# Side-chain changes in a nanobody against a Xanthocytophaga DUF2493 protein

The target, a DUF2493 domain-containing protein from Xanthocytophaga: MRLAITGSRSIQECAELQEELERLPITEMIHGGAAGVDQLAAAWAISKGIKVTEIKPDYTTYGAGAPHIRNSEIVKQADKVLACWDGESKGTASTIKKAEANGKLLKVITYKPEKQIEQPPEQLELW

The starting binder, a 113-residue nanobody (VHH): QVQLQESGGGLVQPGGSLRLSCAASGTIYRLNAMGWYRQAPGKERELVASIILEILIIYAESVEGRFTISRDNVKNTLYLQMNSLKPEDTAMYYCRDSFYDSWGQGTQVTVSS

Backbone model:
Amino acid sequence: MRLAITGSRSIQECAELQEELERLPITEMIHGGAAGVDQLAAAWAISKGIKVTEIKPDYTTYGAGAPHIRNSEIVKQADKVLACWDGESKGTASTIKKAEANGKLLKVITYKPEKQIEQPPEQLELW
Amino acid sequence: QVQLQESGGGLVQPGGSLRLSCAASGTIYRLNAMGWYRQAPGKERELVASIILEILIIYAESVEGRFTISRDNVKNTLYLQMNSLKPEDTAMYYCRDSFYDSWGQGTQVTVSS
């Protein structure tokens, strides 16, 4: 299975992510090269000898739209998408929505909020 | 495993309303994303609405403002309230769970004058 990983840059550890990854028949891991979840998943995949594919935004071609285009490409290349989300990051929410719309969303793991954060809450029902 | 059973479909006139229900049973405590999909004759199945973690909601553009998805975790039931129905909403409607990749058998919605 080609598994795409998306998630919040704020998440630096997530035991549930590792538990889910261990149970999946992964042949390739695809991620966006962001901090946080992407790096956790990439490091895990490398430690297992799993092929890792990184798709970075092409700002030269697409300008400010590059992360959106890159996220659509990630979903397109994957068989399934696994997300690890802090409940707030909009980029991760956008990729989750794309994956679900394409029938590829496997699961959304929330990082249980401990002391995250003095960031003002946004409407979680917003897109 | 999860079993999904849809109900509430039927024949309505344009502008009418229906409420679809999807009862979930089995290993339901890990349900994460649930949604409604539809398939019209000769067309591919498409997402209508999905609710993820009970907080993130997605609607297809063609139904936004007319349809409302909701979930009752006490009854383990997913709902789709469909208002202002149009002939192009005619389809078989399916309930889906993303975690188990489980589908119901479908309930027919027909909108005709």

The site comprises a target helix carrying Ile96, Lys97, Glu100 and Ala101, a loop from Gly103 to Lys107, and strand residues Lys80, Trp85, Val108 and Thr110. The binder's CDR2 and framework cover the helix, CDR1 and CDR2 reach Val108, and CDR3 faces Lys80 and Lys107. Numbering is sequential along each chain, without an antibody scheme.

All structures and outcomes here are computed, and none is confirmed by experiment. Each round starts from the best design so far, called the template.

## Round 1: Leu53→Thr and Ile55→Ser

Together, Leu53→Thr and Ile55→Ser in CDR2 give a better predicted binder, which becomes the template. Leu53 lies against target Val108 and Thr110, while the smaller threonine keeps only Val108. Position 55 just grazes target Trp85 either way. Binder Arg96 gains packing against target Gly103, but target Val108 loses its backbone hydrogen bond with binder Asn32 and its contact with binder Ile52. These contacts do not explain the gain, and neither change can be credited alone.

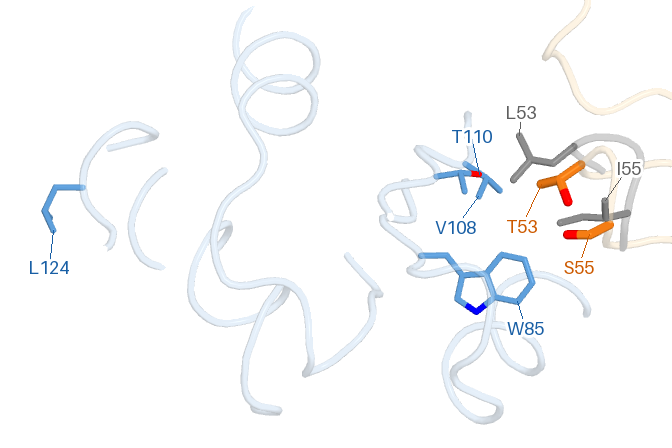
Leu53→Thr and Ile55→Ser near target Trp85, Val108 and Thr110, with old side chains gray, new ones orange and target residues blue. Here and below, any dashes link polar atoms that lie close in one sampled model; the discussion ignores those that don't recur across predictions.

## Round 2: Ile58→Val, Arg96→His and Phe99→Gly

Combining Ile58→Val in CDR2 with Arg96→His and Phe99→Gly in CDR3 makes a far poorer predicted binder. In the template, Ile58 rests on target Lys97 and Glu100, Arg96 hydrogen-bonds to the target's Gly103 backbone, and Phe99 meets target Leu106. The variant cannot be placed reliably, perhaps because three shortened side chains leave too little contact.

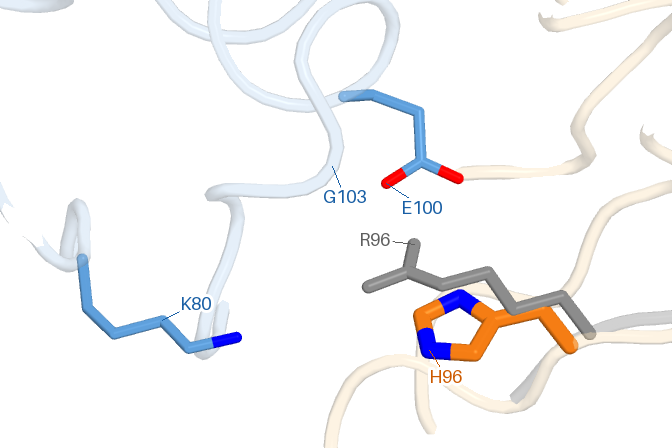
Arg96→His with target Lys80, Glu100 and Gly103.

## Round 3: Ser98→Gly

With Ser98→Gly in CDR3, the design is a much poorer predicted binder. Serine hydrogen-bonds to target Glu100, whereas glycine has no hydroxyl and allows more backbone motion. Either difference could explain why no dependable complex emerges on this template.

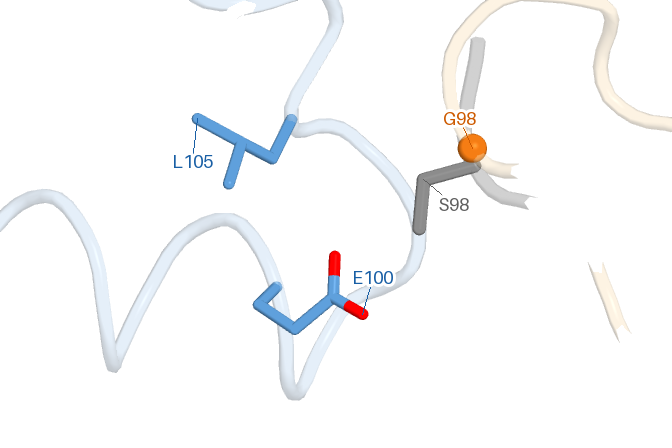
Ser98→Gly beside target Glu100 and Leu105.

## Round 4: Ile58→Leu

Ile58→Leu in CDR2 yields a better predicted binder and is kept. Isoleucine touches target Lys97 and Glu100, and leucine only Lys97. The two side chains are the same size, so branching farther from the backbone may simply fit the lysine's hydrocarbon stem more comfortably.

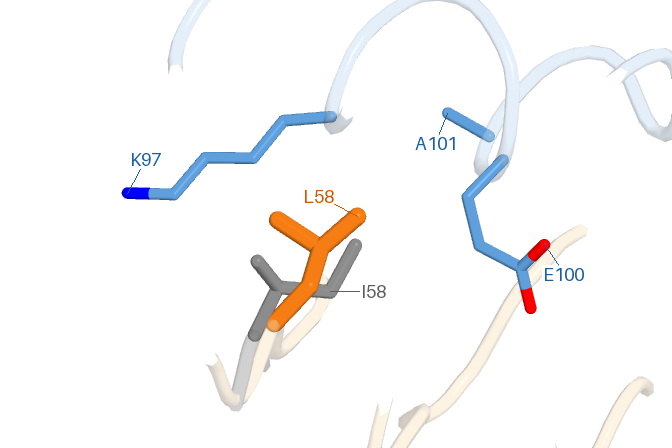
Ile58→Leu with target Lys97, Glu100 and Ala101.

## Round 5: Phe99→Arg

The CDR3 change Phe99→Arg produces a far poorer predicted binder. The ring lies against target Lys107 in this template, and the arginine variant has no clear placement. Trading that packing for a positive charge near a lysine is plausibly costly in this version of the loop.

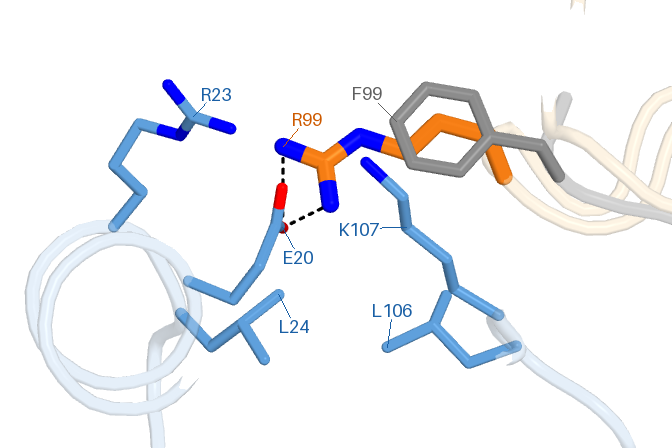
Phe99→Arg with target Glu20, Arg23, Leu106 and Lys107.

## Round 6: Leu56→Tyr, Arg96→Thr and Ser98→Asp

Leu56→Tyr, Arg96→Thr and Ser98→Asp add up to a much poorer predicted binder. Leu56 in CDR2 sits among target Trp85, Ile96 and Lys97, while the two CDR3 residues hydrogen-bond to target Gly103 and Glu100. Aspartate might repel that glutamate, but with three changes and an uncertain complex, the cause stays open.

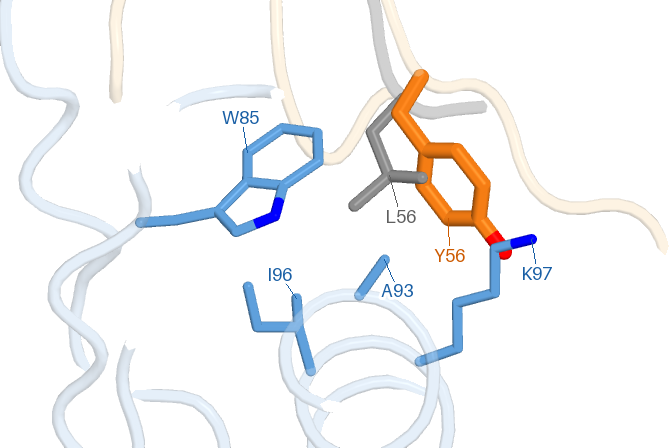
Leu56→Tyr, laid onto the template's pose, with target Trp85, Ile96 and Lys97.

## Round 7: Leu56→Lys

Leu56→Lys leaves a far poorer predicted binder. Leucine offers a nonpolar surface to target Trp85, Ile96 and Lys97. Lysine would bring a charge to that patch, next to another positive charge, which may be why the variant finds no convincing fit.

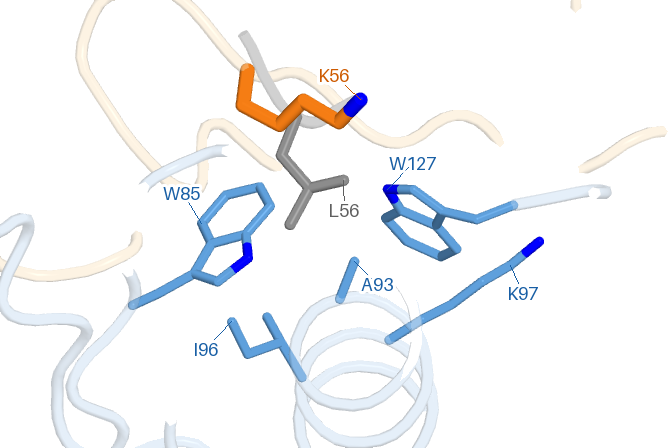
Leu56→Lys near target Trp85, Ile96 and Lys97.

## Round 8: Thr53→Ile and Ser98→His

Pairing Thr53→Ile with Ser98→His results in a much poorer predicted binder. Thr53 contacts target Val108, and Ser98 bonds to target Glu100. The new contacts cannot be trusted. Histidine may be too bulky for the serine's space, though this pair does not isolate it.

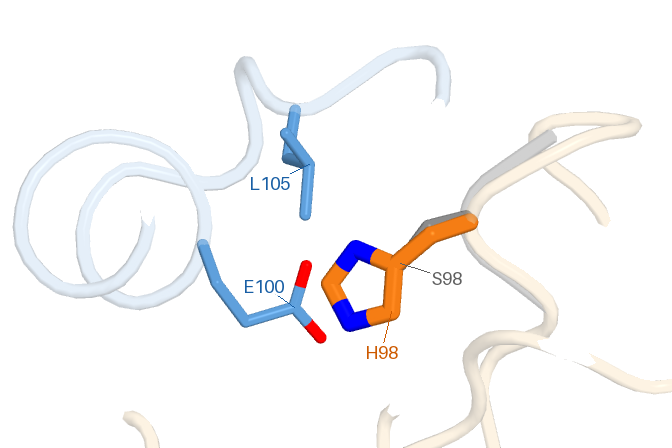
Ser98→His, overlaid on the template's pose, with target Glu100 and Leu105.

## Round 9: Ile52→Gln

The Ile52→Gln variant is a far poorer predicted binder. Ile52 in CDR2 nestles against Ile96, Lys97 and Glu100 on the target helix, and no reliable arrangement is found with glutamine. Burying an amide costs its hydrogen bonds to water, and this spot probably offers little in return.

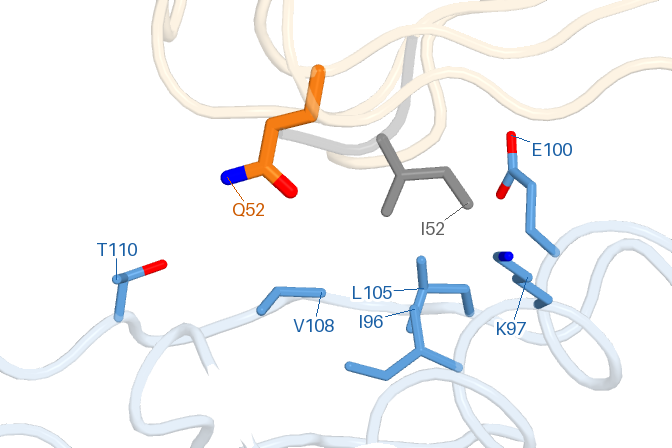
Ile52→Gln, laid onto the template's pose, among target Ile96, Lys97, Glu100 and Leu105.

## Round 10: Ile52→Asn, Phe99→Trp and Asp101→Trp

Making Ile52→Asn, Phe99→Trp and Asp101→Trp at once gives a much poorer predicted binder. The changes replace Ile52's packing on the helix, Phe99's contact with target Lys107 and Asp101's salt bridge to target Lys80. The resulting complex is too uncertain to read, but lost contacts and two bulky CDR3 rings could both contribute.

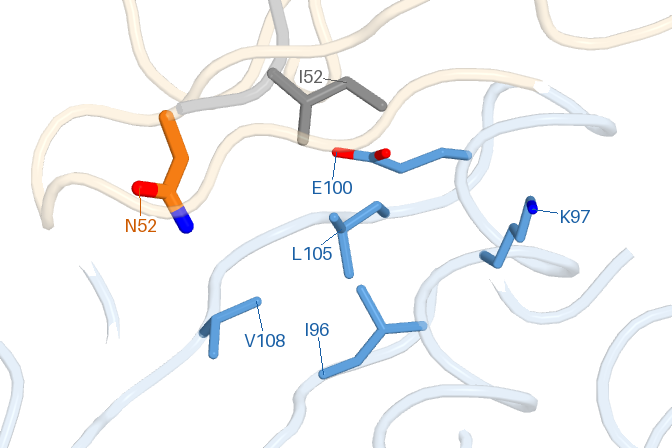
Ile52→Asn with target Ile96, Lys97, Glu100 and Leu105.

## Round 11: Tyr29→Ile

Tyr29→Ile in CDR1 makes a better predicted binder and is carried forward. Neither residue holds a consistent contact with the target, so the interface offers no explanation. An indirect effect on the shape of CDR1 is possible.

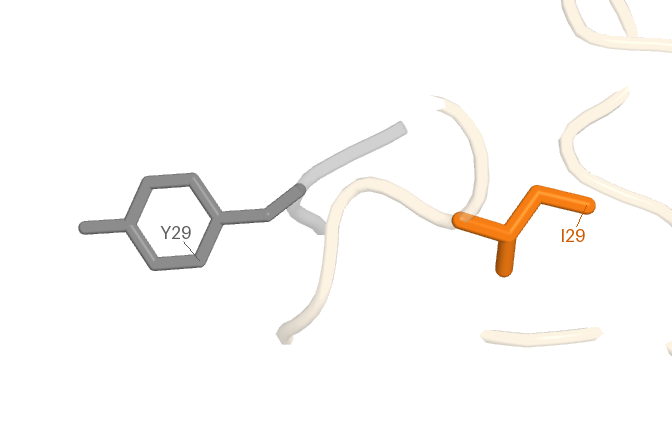
Tyr29→Ile, with the old binder laid onto the new pose and no target residue close enough to draw.

## Round 12: Ser98→Gly

On the Ile29 template, Ser98→Gly gives a far poorer predicted binder. The hydrogen bond to target Glu100 disappears, and glycine only brushes target Leu105 and Leu106. Made alone, the change appears to give up a polar contact without compensation.

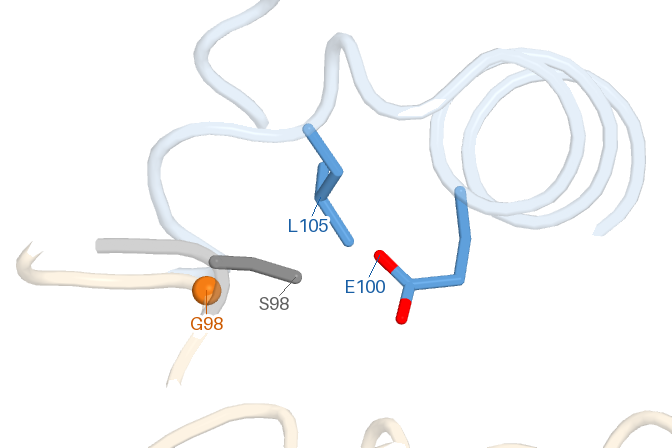
Ser98→Gly with target Glu100 and Leu105.

## Round 13: Phe99→Arg

Phe99→Arg, made on that same template, yields a much poorer predicted binder. Phenylalanine here leans on target Leu106 and Lys107, while the variant's position is unresolved. As in round 5, arginine by itself seems unable to replace the ring's packing.

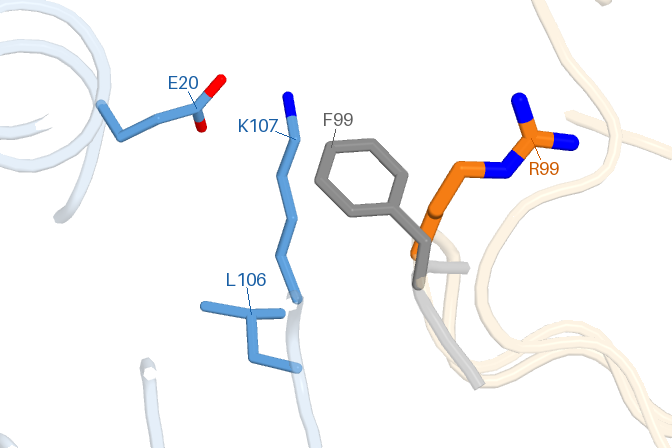
Phe99→Arg near target Glu20, Leu106 and Lys107.

## Round 14: Arg96→Glu, Ser98→Ala and Phe99→Arg

With Arg96→Glu, Ser98→Ala and Phe99→Arg, the design is a far poorer predicted binder. The old side chains supply hydrogen bonds to target Gly103 and Glu100 and packing on target Leu106 and Lys107. No credible complex remains to inspect, though an acid at binder position 96 might repel target Glu100.

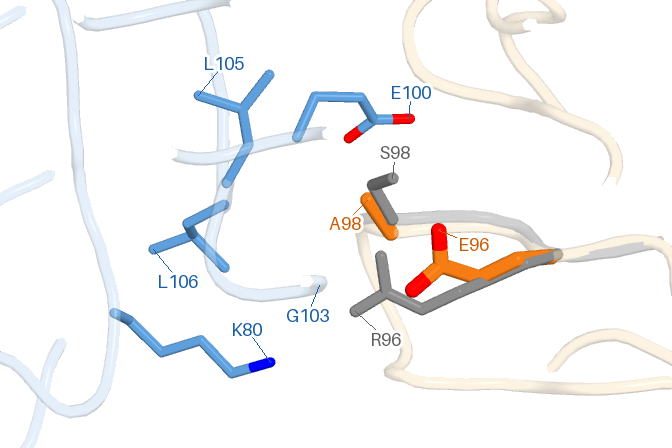
Arg96→Glu and Ser98→Ala, overlaid on the template's pose, with target Lys80, Glu100 and Gly103.

## Round 15: Ala33→Val, Ser98→Gly and Phe99→Arg

Ala33→Val in CDR1, together with Ser98→Gly and Phe99→Arg, produces a better predicted binder, and all three enter the template. Where alanine skims target Glu100 and Leu105, valine packs against Leu105 and Lys107. Arg99 trades the ring's packing for a salt bridge to target Glu20, packing and a backbone hydrogen bond with target Arg23, and a backbone-to-backbone bond with target Leu106. It does so despite the nearby positive charges of Arg23 and Lys107.

Gly98 gives up the serine's bond to target Glu100, but binder Tyr37 gains one to that glutamate and also meets target Gly103. Binder Leu47 gains packing on Glu100 too. In CDR2, Ile52 loses contact with target Lys97, and Leu56 with target Ile96 and Lys97.

Both CDR3 changes fare badly alone on the same template, so their effects depend on context. Glycine may let the loop position the arginine while valine steadies the neighboring surface, but no variant isolates valine's share.

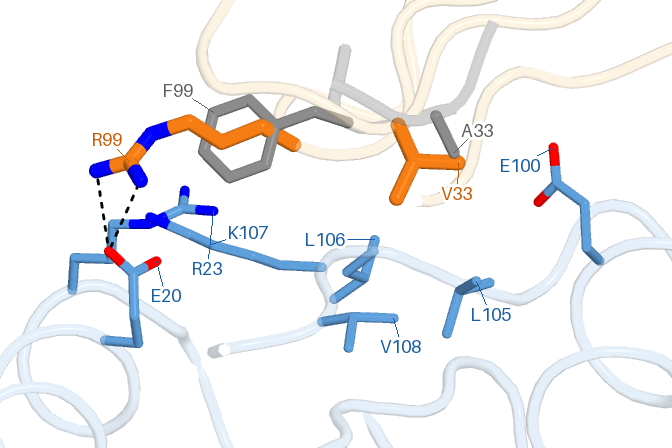
Phe99→Arg and Ala33→Val with target Glu20, Arg23, Leu105, Leu106 and Lys107.

## Round 16: Asp101→Thr

Asp101→Thr in CDR3 makes for a much poorer predicted binder. Aspartate packs against target Lys80 and forms a salt bridge with it, while neutral threonine hardly reaches it. The backbones of binder Gly98 and Tyr100 pick up hydrogen bonds to that lysine, but binder Arg99 loses its packing on target Arg23 and its backbone bonds to target Arg23 and Leu106. The salt bridge may therefore help position the whole loop.

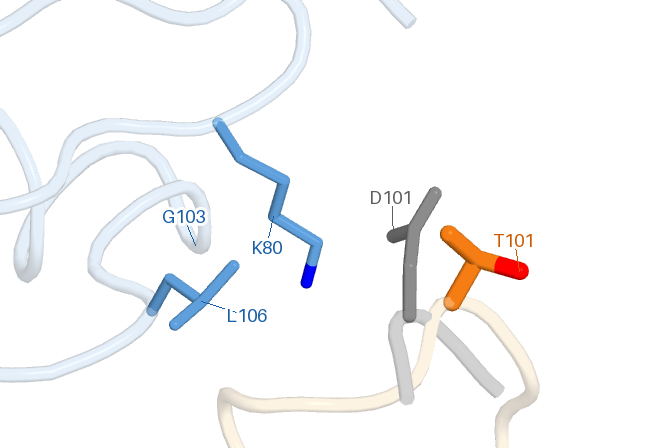
Asp101→Thr with target Lys80, Gly103 and Leu106.

## Round 17: Gly35→Lys

After Gly35→Lys in CDR1, the nanobody is a far poorer predicted binder. Glycine makes only glancing contact with target Glu100. Lysine could in principle pair with that acid, yet the variant has no settled placement, suggesting too little room for a long side chain.

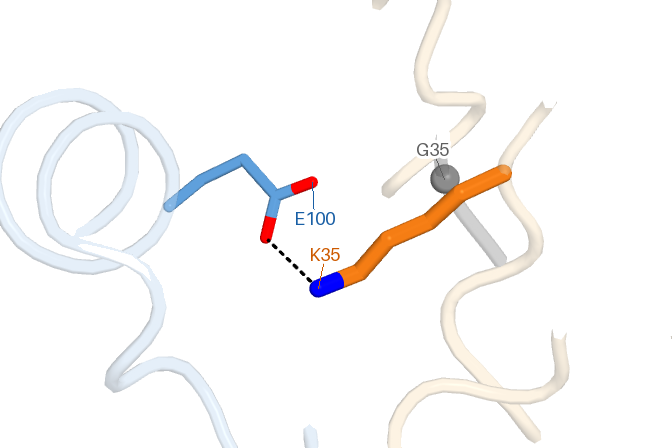
Gly35→Lys beside target Glu100.

## Round 18: Arg96→Gln

Arg96→Gln gives a much poorer predicted binder. In this template, arginine forms a salt bridge with target Glu100 and hydrogen-bonds to the backbone of target Gly103 and Leu105. The variant's contacts are uncertain, but shorter, neutral glutamine probably cannot do both jobs. Removing a like charge near target Lys80 apparently does not compensate.

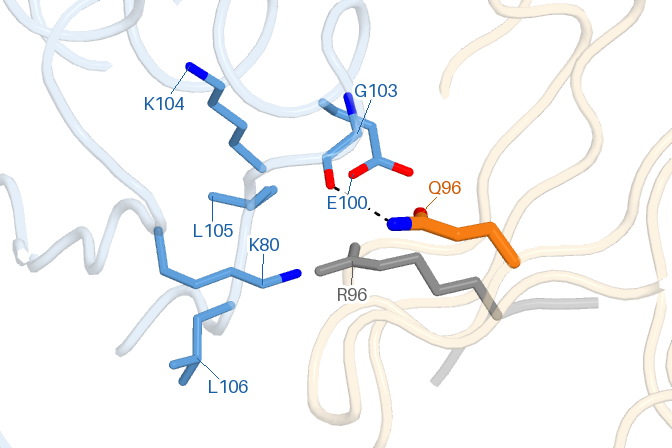
Arg96→Gln with target Lys80, Glu100, Gly103 and Leu105.

## Round 19: Leu58→His, Gly98→Ser and Arg99→Lys

The combination of Leu58→His, Gly98→Ser and Arg99→Lys is a far poorer predicted binder. It alters the leucine on target Lys97, the glycine beside target Leu105 and Leu106, and the arginine paired with target Glu20. Keeping a positive charge at binder position 99 is not enough here, although without a trustworthy complex or single changes, the loss cannot be assigned.

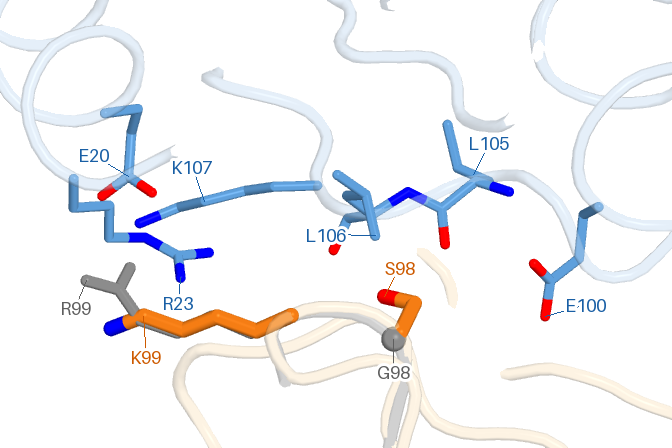
Arg99→Lys and Gly98→Ser, laid onto the template's pose, with target Glu20, Arg23, Glu100 and Leu106.

## The best design

The best design overall comes from round 15: QVQLQESGGGLVQPGGSLRLSCAASGTIIRLNVMGWYRQAPGKERELVASIITESLILYAESVEGRFTISRDNVKNTLYLQMNSLKPEDTAMYYCRDGRYDSWGQGTQVTVSS

It carries Tyr29→Ile, Ala33→Val, Leu53→Thr, Ile55→Ser, Ile58→Leu, Ser98→Gly and Phe99→Arg. It is a far better predicted binder than the starting nanobody, and its interface is modelled with confidence.

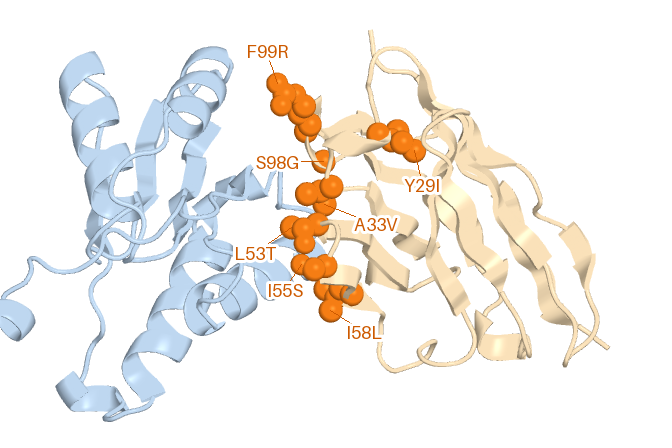
The whole final complex, with the target pale blue, the binder pale orange and side chains that differ from the start as orange spheres.

## What this target wants from a binder

The predictions favor surrounding target Glu100 with polar partners: binder Tyr37, Ser50 and Arg96, the last also reaching the target loop's backbone. They favor aspartate at binder position 101, opposite target Lys80. Arginine at 99 pairs with target Glu20, but comes out ahead only alongside binder Val33 and Gly98. Otherwise, serine at 98 and phenylalanine at 99 are preferred.

Around these polar contacts, the predictions favor medium-sized nonpolar side chains: binder Ile52 against target Ile96, Leu105 and Val108, binder Leu56 against target Trp85, and binder Leu58 along target Lys97. Binder Leu47 and Thr53 add packing on the helix and strand, respectively.

They disfavor glutamine at binder position 52, lysine at 35 or 56, and removing the charge at 96 or 101. They also support judging neighboring CDR3 residues together, since changes that are poor singly can belong to a better predicted combination.